A nanobody against the ENTH domain of Arabidopsis At1g03050

Our starting design is a 120-residue nanobody that sits across a mostly helical face of its target, the ENTH domain of the putative clathrin assembly protein At1g03050 from Arabidopsis thaliana. The structures and binding outcomes are all predictions about the interface, with no experiment behind them.

The target: GRSASLSELDVAIVKATRHEEFPAEEKYIREILSLTSYSRSYINACVSTLSRRLNKTKCWTVALKTLILIQRLLGEGDQAYEQEIFFATRRGTRLLNMSDFRDVSRSNSWDYSAFVRTYALYLDERLDFRMQARHGK

The starting design: QLQLVETGGGLVKPGGSLRLSCVVSGFTVSDYLMAWVRQAPGKELEWVSDILQRWRNTYYADSVKGRFTISTDNAKNTLYLQMSSLKPEDTAVYYCARLGGDGGRPFDYWGQGTQVTVSS

Predicted starting complex, target first:
């Protein structure tokens, strides 16, 4: 069976990325950071869950909050997050490649869809720059 | 009309401090991701820091963590970069920029830049 810690990780990710127009509670982000400090396999599980969430969501708030969480993990998490997110973006999941994201739920949500697409592109470009700098520029 | 105007650059000795300001008009600074990006002579642009104030989210490049602080003052619609413990490597033109646009470029509006020079 799946360990209780991996189940807690999935729950914390959902709670940090709820369909709400306000930021995630800091406690869920700290919980995710804590749980994924155990091993590389927890980091892999986290990135997998984030990929599924971004791939399935049609809600701009869920998408944005998930991208913000990715940003926090890259900035505050284990260095392995950079490699895992970089490769997840280039693989079939296309994690940060949100070029076709559209939230059509309301007439004024198109501005937020564009912001989500652009923010994901920004995060990927920033990550690519950091990866090049670490590997000899 | 949208406008971003940087001020606060100058010459400072290593170990010194400066505060850069970016006065924003035409949009609410807290509603957008706002960034500080710098370019040293002969080098590519480097992402320094960004803030998405509405979502309480900040980012710092490893090279500036613990030394630089990004913030906003919503009443003045102004973005700040407080720089401390400055090093010669921080010498660059510093730009503020707004994330937006749907056209393959992340930043749609830029300030004209302010020069920071760290030298003994």

Numbering runs sequentially along each chain and follows no antibody scheme. The binder's CDR2 places Trp55 between a target loop, Glu21 to Pro23, and the helix bearing Trp60, Leu64, Lys65 and Ile68. Nearby, binder Leu33, Leu52 and Leu99 cover a patch formed by target Phe115, Thr118, Tyr119 and Tyr122. Salt bridges join binder Asp50 to target Arg126 and binder Arg54 to target Glu21. Each round is compared with the best design so far, which we call the template.

Round 1. We begin in CDR1 with Leu33 to Val, and predicted affinity falls steeply. Leucine rests against target Tyr119 and Tyr122, whereas with valine the nanobody cannot be placed reliably. The shorter side chain may simply fail to reach those rings.

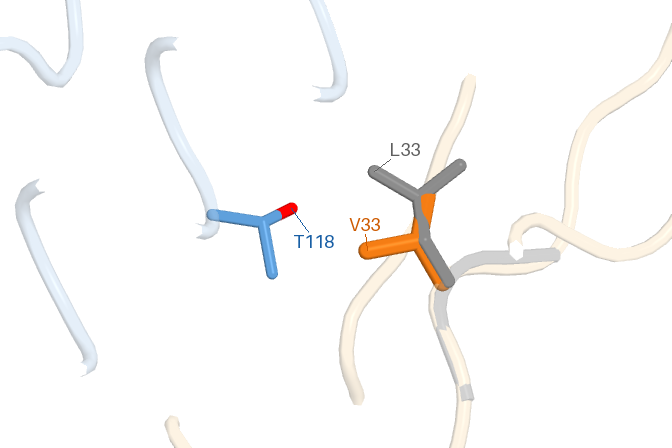
Leu33 to Val near target Thr118, with the old binder laid onto the new pose, the old side chain gray, the new one orange and target residues blue. Throughout, dashed lines are the polar contacts of just the one model drawn; the text goes by what most predictions agree on, which may be fewer bonds.

Round 2. Asn57 to Ser, in CDR2, leaves computed binding about level. Asparagine touches target Ile68 and hydrogen bonds to Tyr119, while serine bonds to target Gln71. One polar contact seems to stand in for another, and the template keeps asparagine.

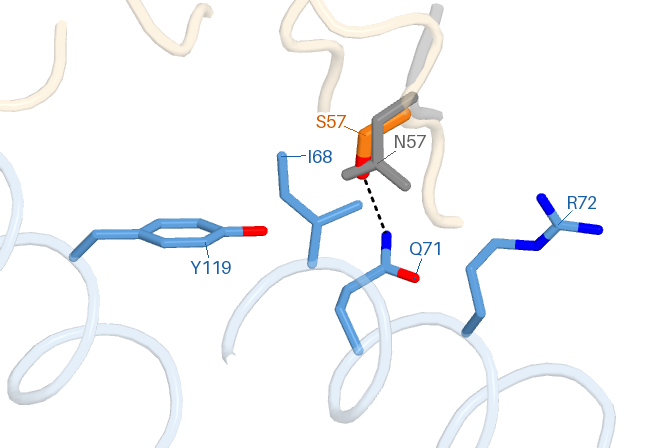
Asn57 to Ser, with target Ile68, Gln71, Arg72 and Tyr119.

Round 3. In CDR3, Leu99 to Phe probably comes out behind in the prediction. The ring meets the same target residues as leucine: Phe115, Thr118, Tyr119 and Tyr122. However, the binder's framework Trp47 loses its packing against target Arg126 and Phe129, so the added bulk may shift the neighbouring interface.

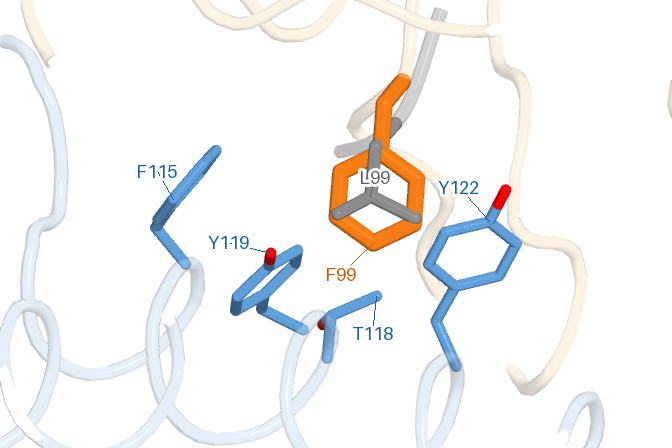
Leu99 to Phe, with target Phe115, Thr118, Tyr119 and Tyr122.

Round 4. With Leu99 to Trp, predicted affinity decreases. Tryptophan adds a hydrogen bond to target Thr118 but gives up Tyr119. Binder Leu33 also parts from target Tyr122, and binder Trp47 from target Arg126 and Phe129. The new contacts apparently cannot repay the disturbed packing.

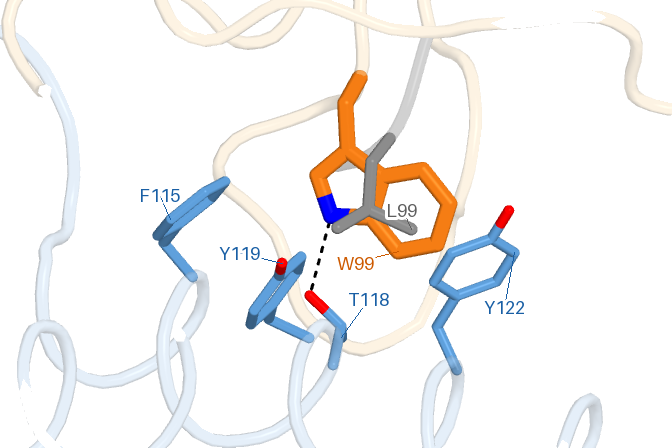
Leu99 to Trp, among target Phe115, Thr118, Tyr119 and Tyr122.

Round 5. Trp55 to Val, in CDR2, makes the design far less likely to bind, by the model. Tryptophan spans the gap from the target's Glu21 loop to its Leu64 helix, and with valine no dependable pose emerges. A small branched group presumably leaves much of that surface uncovered.

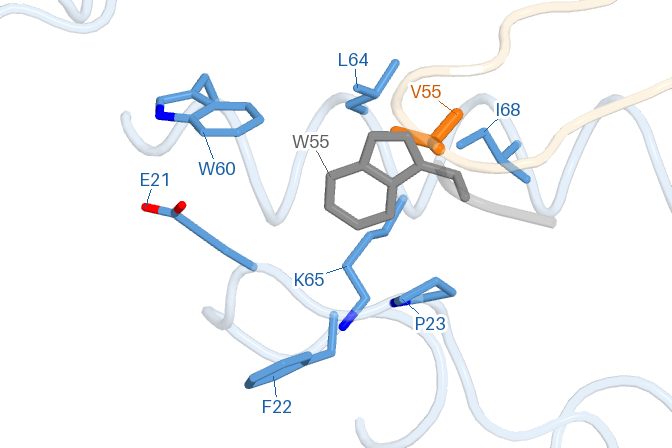
Trp55 to Val, with target Glu21, Phe22, Pro23, Trp60, Leu64, Lys65 and Ile68.

Round 6. At the same position, Trp55 to Phe sends computed binding down. The nanobody adopts a different pose, with phenylalanine against target Leu121, Tyr122 and Glu125, away from tryptophan's site. This suggests that the size of the ring matters along with its aromatic character.

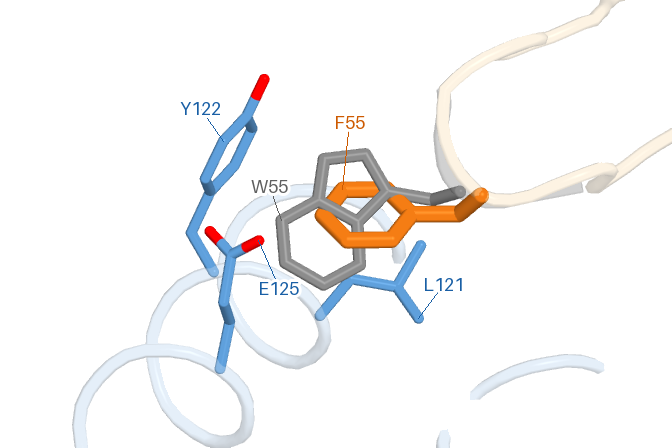
Trp55 to Phe near target Leu121, Tyr122 and Glu125, with the old binder laid onto the new pose.

Round 7. Next is Asn57 to Asp, which comes out far behind in the prediction. The template's contacts with target Ile68 and Tyr119 give way to an uncertain placement. Aspartate has nearly the shape of asparagine, but it is charged and its side chain cannot donate a hydrogen bond. Burying that charge beside target Ile68 may be costly.

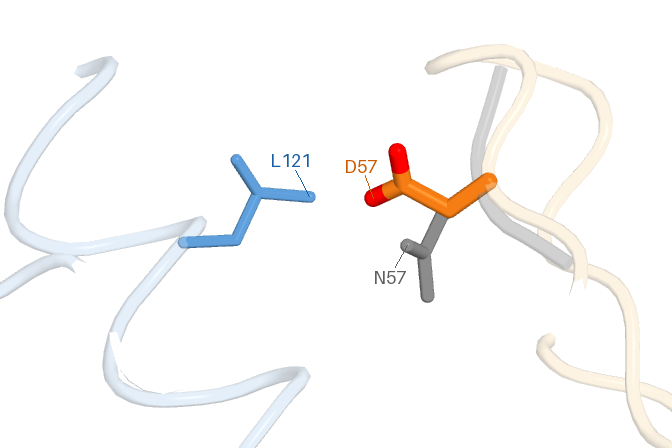
Asn57 to Asp near target Leu121, with the old binder overlaid on the new pose.

Round 8. Leu33 to Ile and Trp55 to Tyr arrive together, and predicted affinity falls sharply. The original residues hold the target's tyrosine patch and its loop site respectively, and the variant has no trustworthy pose. Both altered branching and a smaller ring could hurt, and we cannot divide the blame.

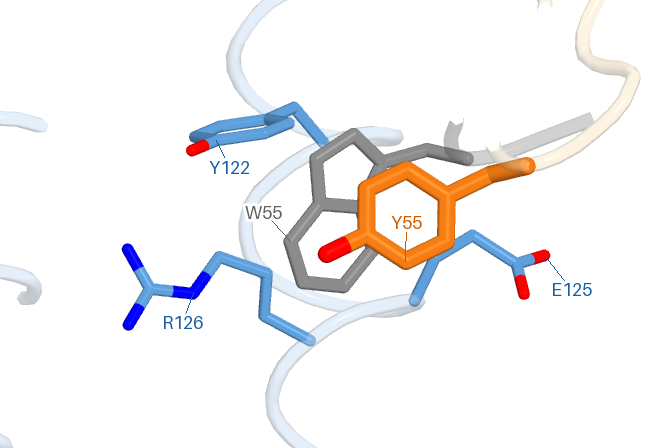
Trp55 to Tyr near target Tyr122, Glu125 and Arg126, with the old binder overlaid on the new pose.

Round 9. After Leu99 to His, computed binding goes down a long way. Histidine keeps target Thr118 and Tyr122 but loses Phe115 and Tyr119, and binder Trp47 again sheds packing. A polar ring seems poorly suited to this largely aromatic patch.

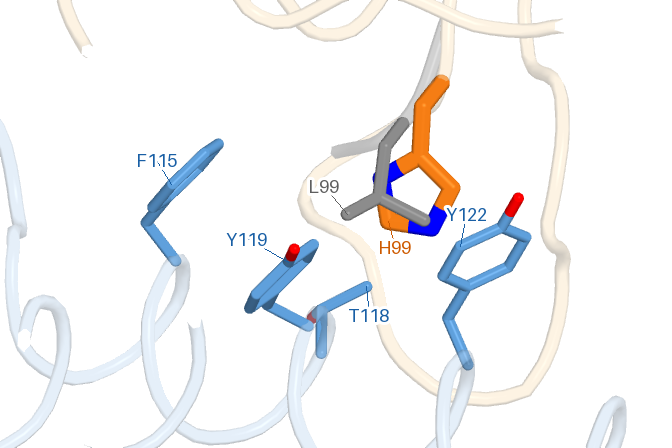
Leu99 to His, with target Phe115, Thr118, Tyr119 and Tyr122.

Round 10. Asn57 to Ser is paired with Gly100 to Ala in CDR3, and predicted affinity rises. Serine touches target Ile68 and hydrogen bonds to Gln71, replacing asparagine's bond to Tyr119. Glycine only grazes target Thr118, and alanine grazes Phe115 as well. Since serine alone is neutral, alanine appears to contribute, by itself or with serine. Its faint contacts hardly explain the gain, though it may stiffen the loop. Both substitutions enter the template.

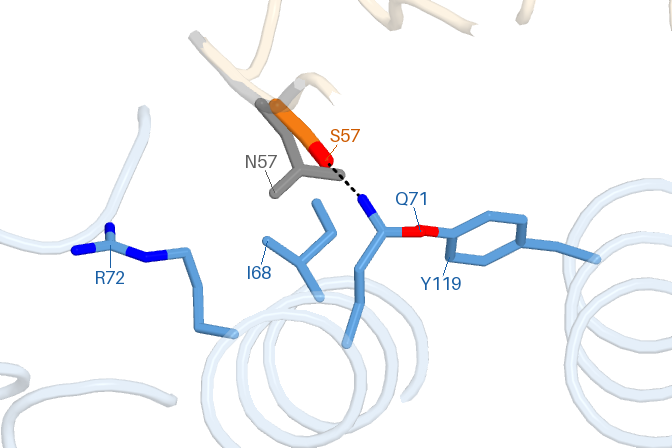
Asn57 to Ser in the paired variant, with target Ile68, Gln71, Arg72 and Tyr119.

Round 11. Further along CDR3, Pro106 to Leu comes out slightly ahead in the prediction. Leucine retains proline's contacts with target Tyr122 and Glu125 and also reaches Leu121, plausibly burying more nonpolar surface. Elsewhere, target Gln71 trades a hydrogen bond with binder Thr58 for one with binder Asp50. We carry Leu106 forward.

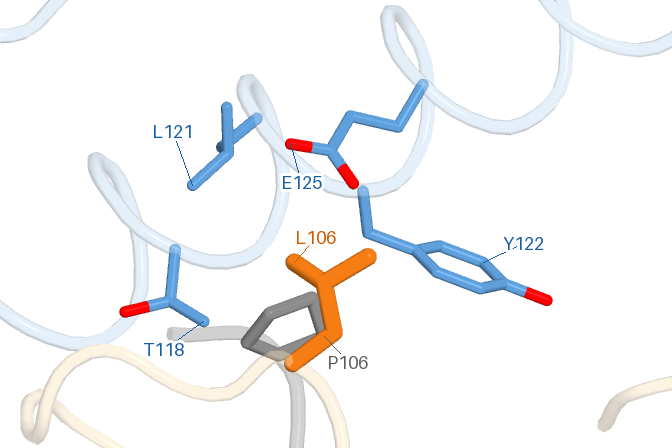
Pro106 to Leu, with target Thr118, Leu121, Tyr122 and Glu125.

Round 12. Combining Trp55 to Phe with Leu106 to Ala makes the design less likely to bind, by the model. This time phenylalanine stays in tryptophan's site, though it misses target Trp60. Alanine gives up leucine's packing and only brushes target Thr118 and Glu125. Either loss could contribute, and the template stands.

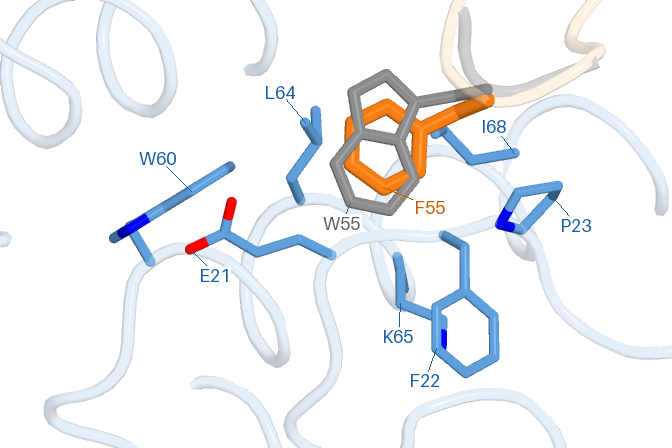
Trp55 to Phe, with target Glu21, Phe22, Pro23, Trp60, Leu64, Lys65 and Ile68.

Round 13. With Gly101 to Arg, in CDR3, predicted affinity increases a little. In the template, glycine only skims target Ala114, Phe115 and Thr118, whereas arginine lies against Phe115. No salt bridge appears, so the benefit may come from packing more than charge. Arg101 joins the template.

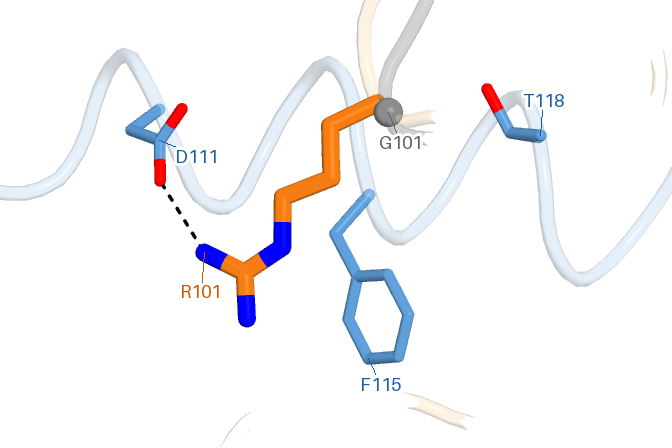
Gly101 to Arg, with target Asp111, Phe115 and Thr118.

Round 14. We turn to Leu99 to Ser, and computed binding goes down. Where leucine covers target Phe115, Thr118, Tyr119 and Tyr122, serine scarcely reaches Phe115. New backbone hydrogen bonds form elsewhere, but apparently do not make up for the missing nonpolar side chain.

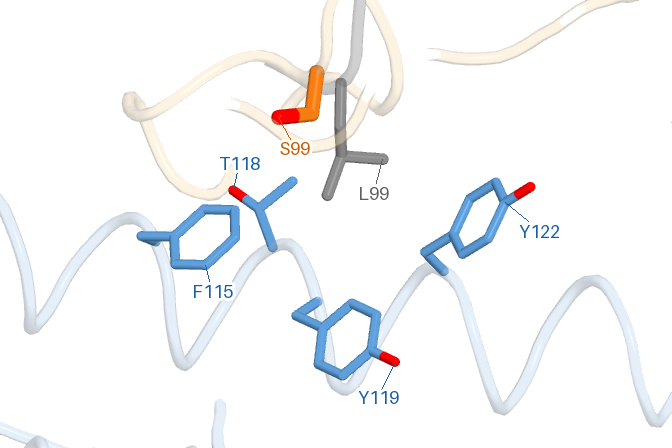
Leu99 to Ser, with target Phe115, Thr118, Tyr119 and Tyr122.

Round 15. Met34 to Ile, in CDR1, roughly ties with the template in the prediction. Neither side chain makes lasting contact with the target, which may explain the indifference despite some shifted contacts elsewhere. Methionine stays.

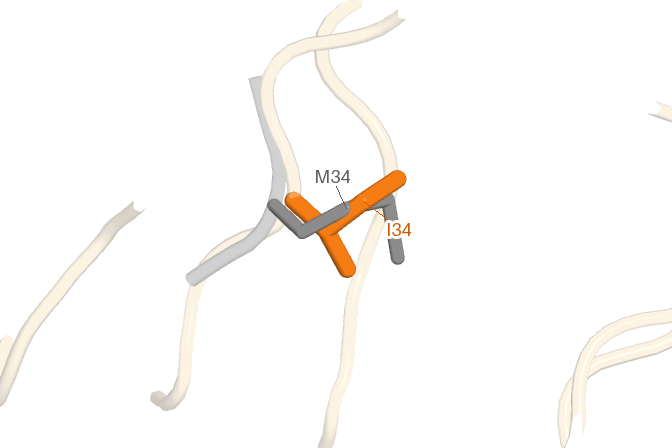
Met34 to Ile, with no target residue close enough to draw.

Round 16. For Arg101 to Thr, predicted affinity is essentially unchanged. Threonine keeps the contact with target Phe115 and adds Trp110, while binder Asp50 loses its bond to target Gln71. A positive charge therefore looks unnecessary here, though the template retains arginine.

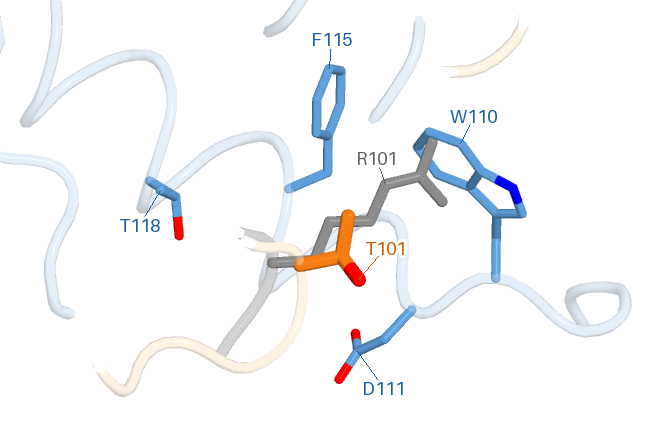
Arg101 to Thr, with target Trp110, Asp111, Phe115 and Thr118.

Round 17. Back in CDR2, Leu52 to Val leaves the design much less likely to bind, by the model. Leucine leans on target Phe115, and the valine variant finds no convincing pose. As at binder position 33, a shorter side chain that branches nearer the backbone may not reach its aromatic partner.

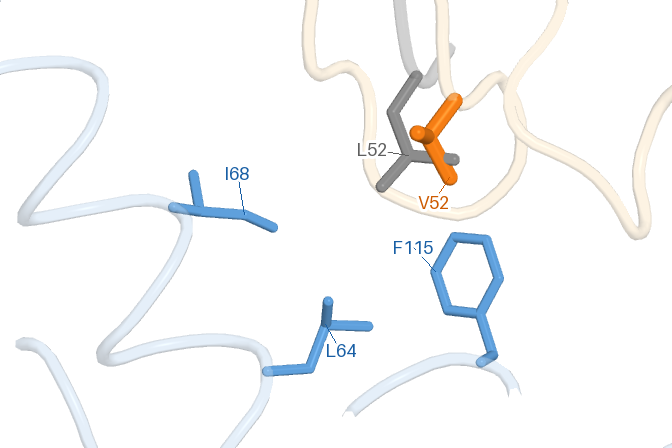
Leu52 to Val, with target Leu64, Ile68 and Phe115.

Round 18. With Ser57 to Gly, predicted affinity falls. Glycine loses serine's hydrogen bond to target Gln71 and keeps only a glancing contact with Ile68. The backbone of binder Thr58 picks up target Gln71, yet a small polar side chain still seems preferable, perhaps also because glycine loosens the loop.

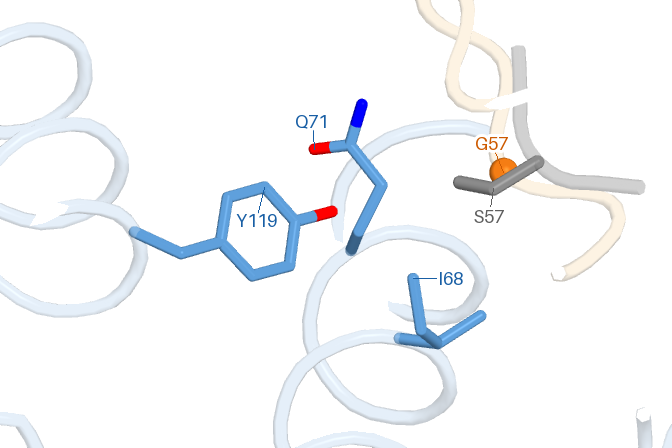
Ser57 to Gly, with target Ile68, Gln71 and Tyr119.

The best design overall is the template from round 13, carrying Asn57 to Ser, Gly100 to Ala, Gly101 to Arg and Pro106 to Leu. It comes out far ahead of the start in the prediction, and its interface is modelled with confidence.

Its sequence: QLQLVETGGGLVKPGGSLRLSCVVSGFTVSDYLMAWVRQAPGKELEWVSDILQRWRSTYYADSVKGRFTISTDNAKNTLYLQMSSLKPEDTAVYYCARLARDGGRLFDYWGQGTQVTVSS

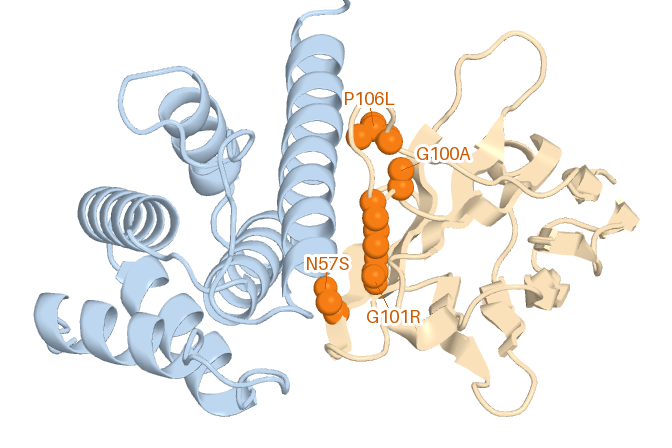
The final complex, with the target pale blue, the binder pale orange and side chains that differ from the start as orange spheres.

So what does this target want from a binder? The predictions favor tryptophan at binder position 55, bridging the target's loop and helix, and leucines at 33, 52 and 99 over target Phe115, Tyr119 and Tyr122. At binder position 57 they favor a neutral polar side chain, serine or asparagine, that can hydrogen bond beside target Ile68. Binder Trp47 and Asp50 also engage target Tyr122 and Arg126, although no round varies them.

In CDR3, the predictions favor alanine at 100, tested only alongside Ser57. Smaller gains come from leucine at 106, reaching target Leu121, and from a side chain at 101 that meets target Phe115, where arginine and threonine serve about equally. They argue against shrinking binder Trp55, shortening Leu33 or Leu52 to valine, placing aspartate or glycine at 57, and replacing Leu99 with a ring or a small polar group.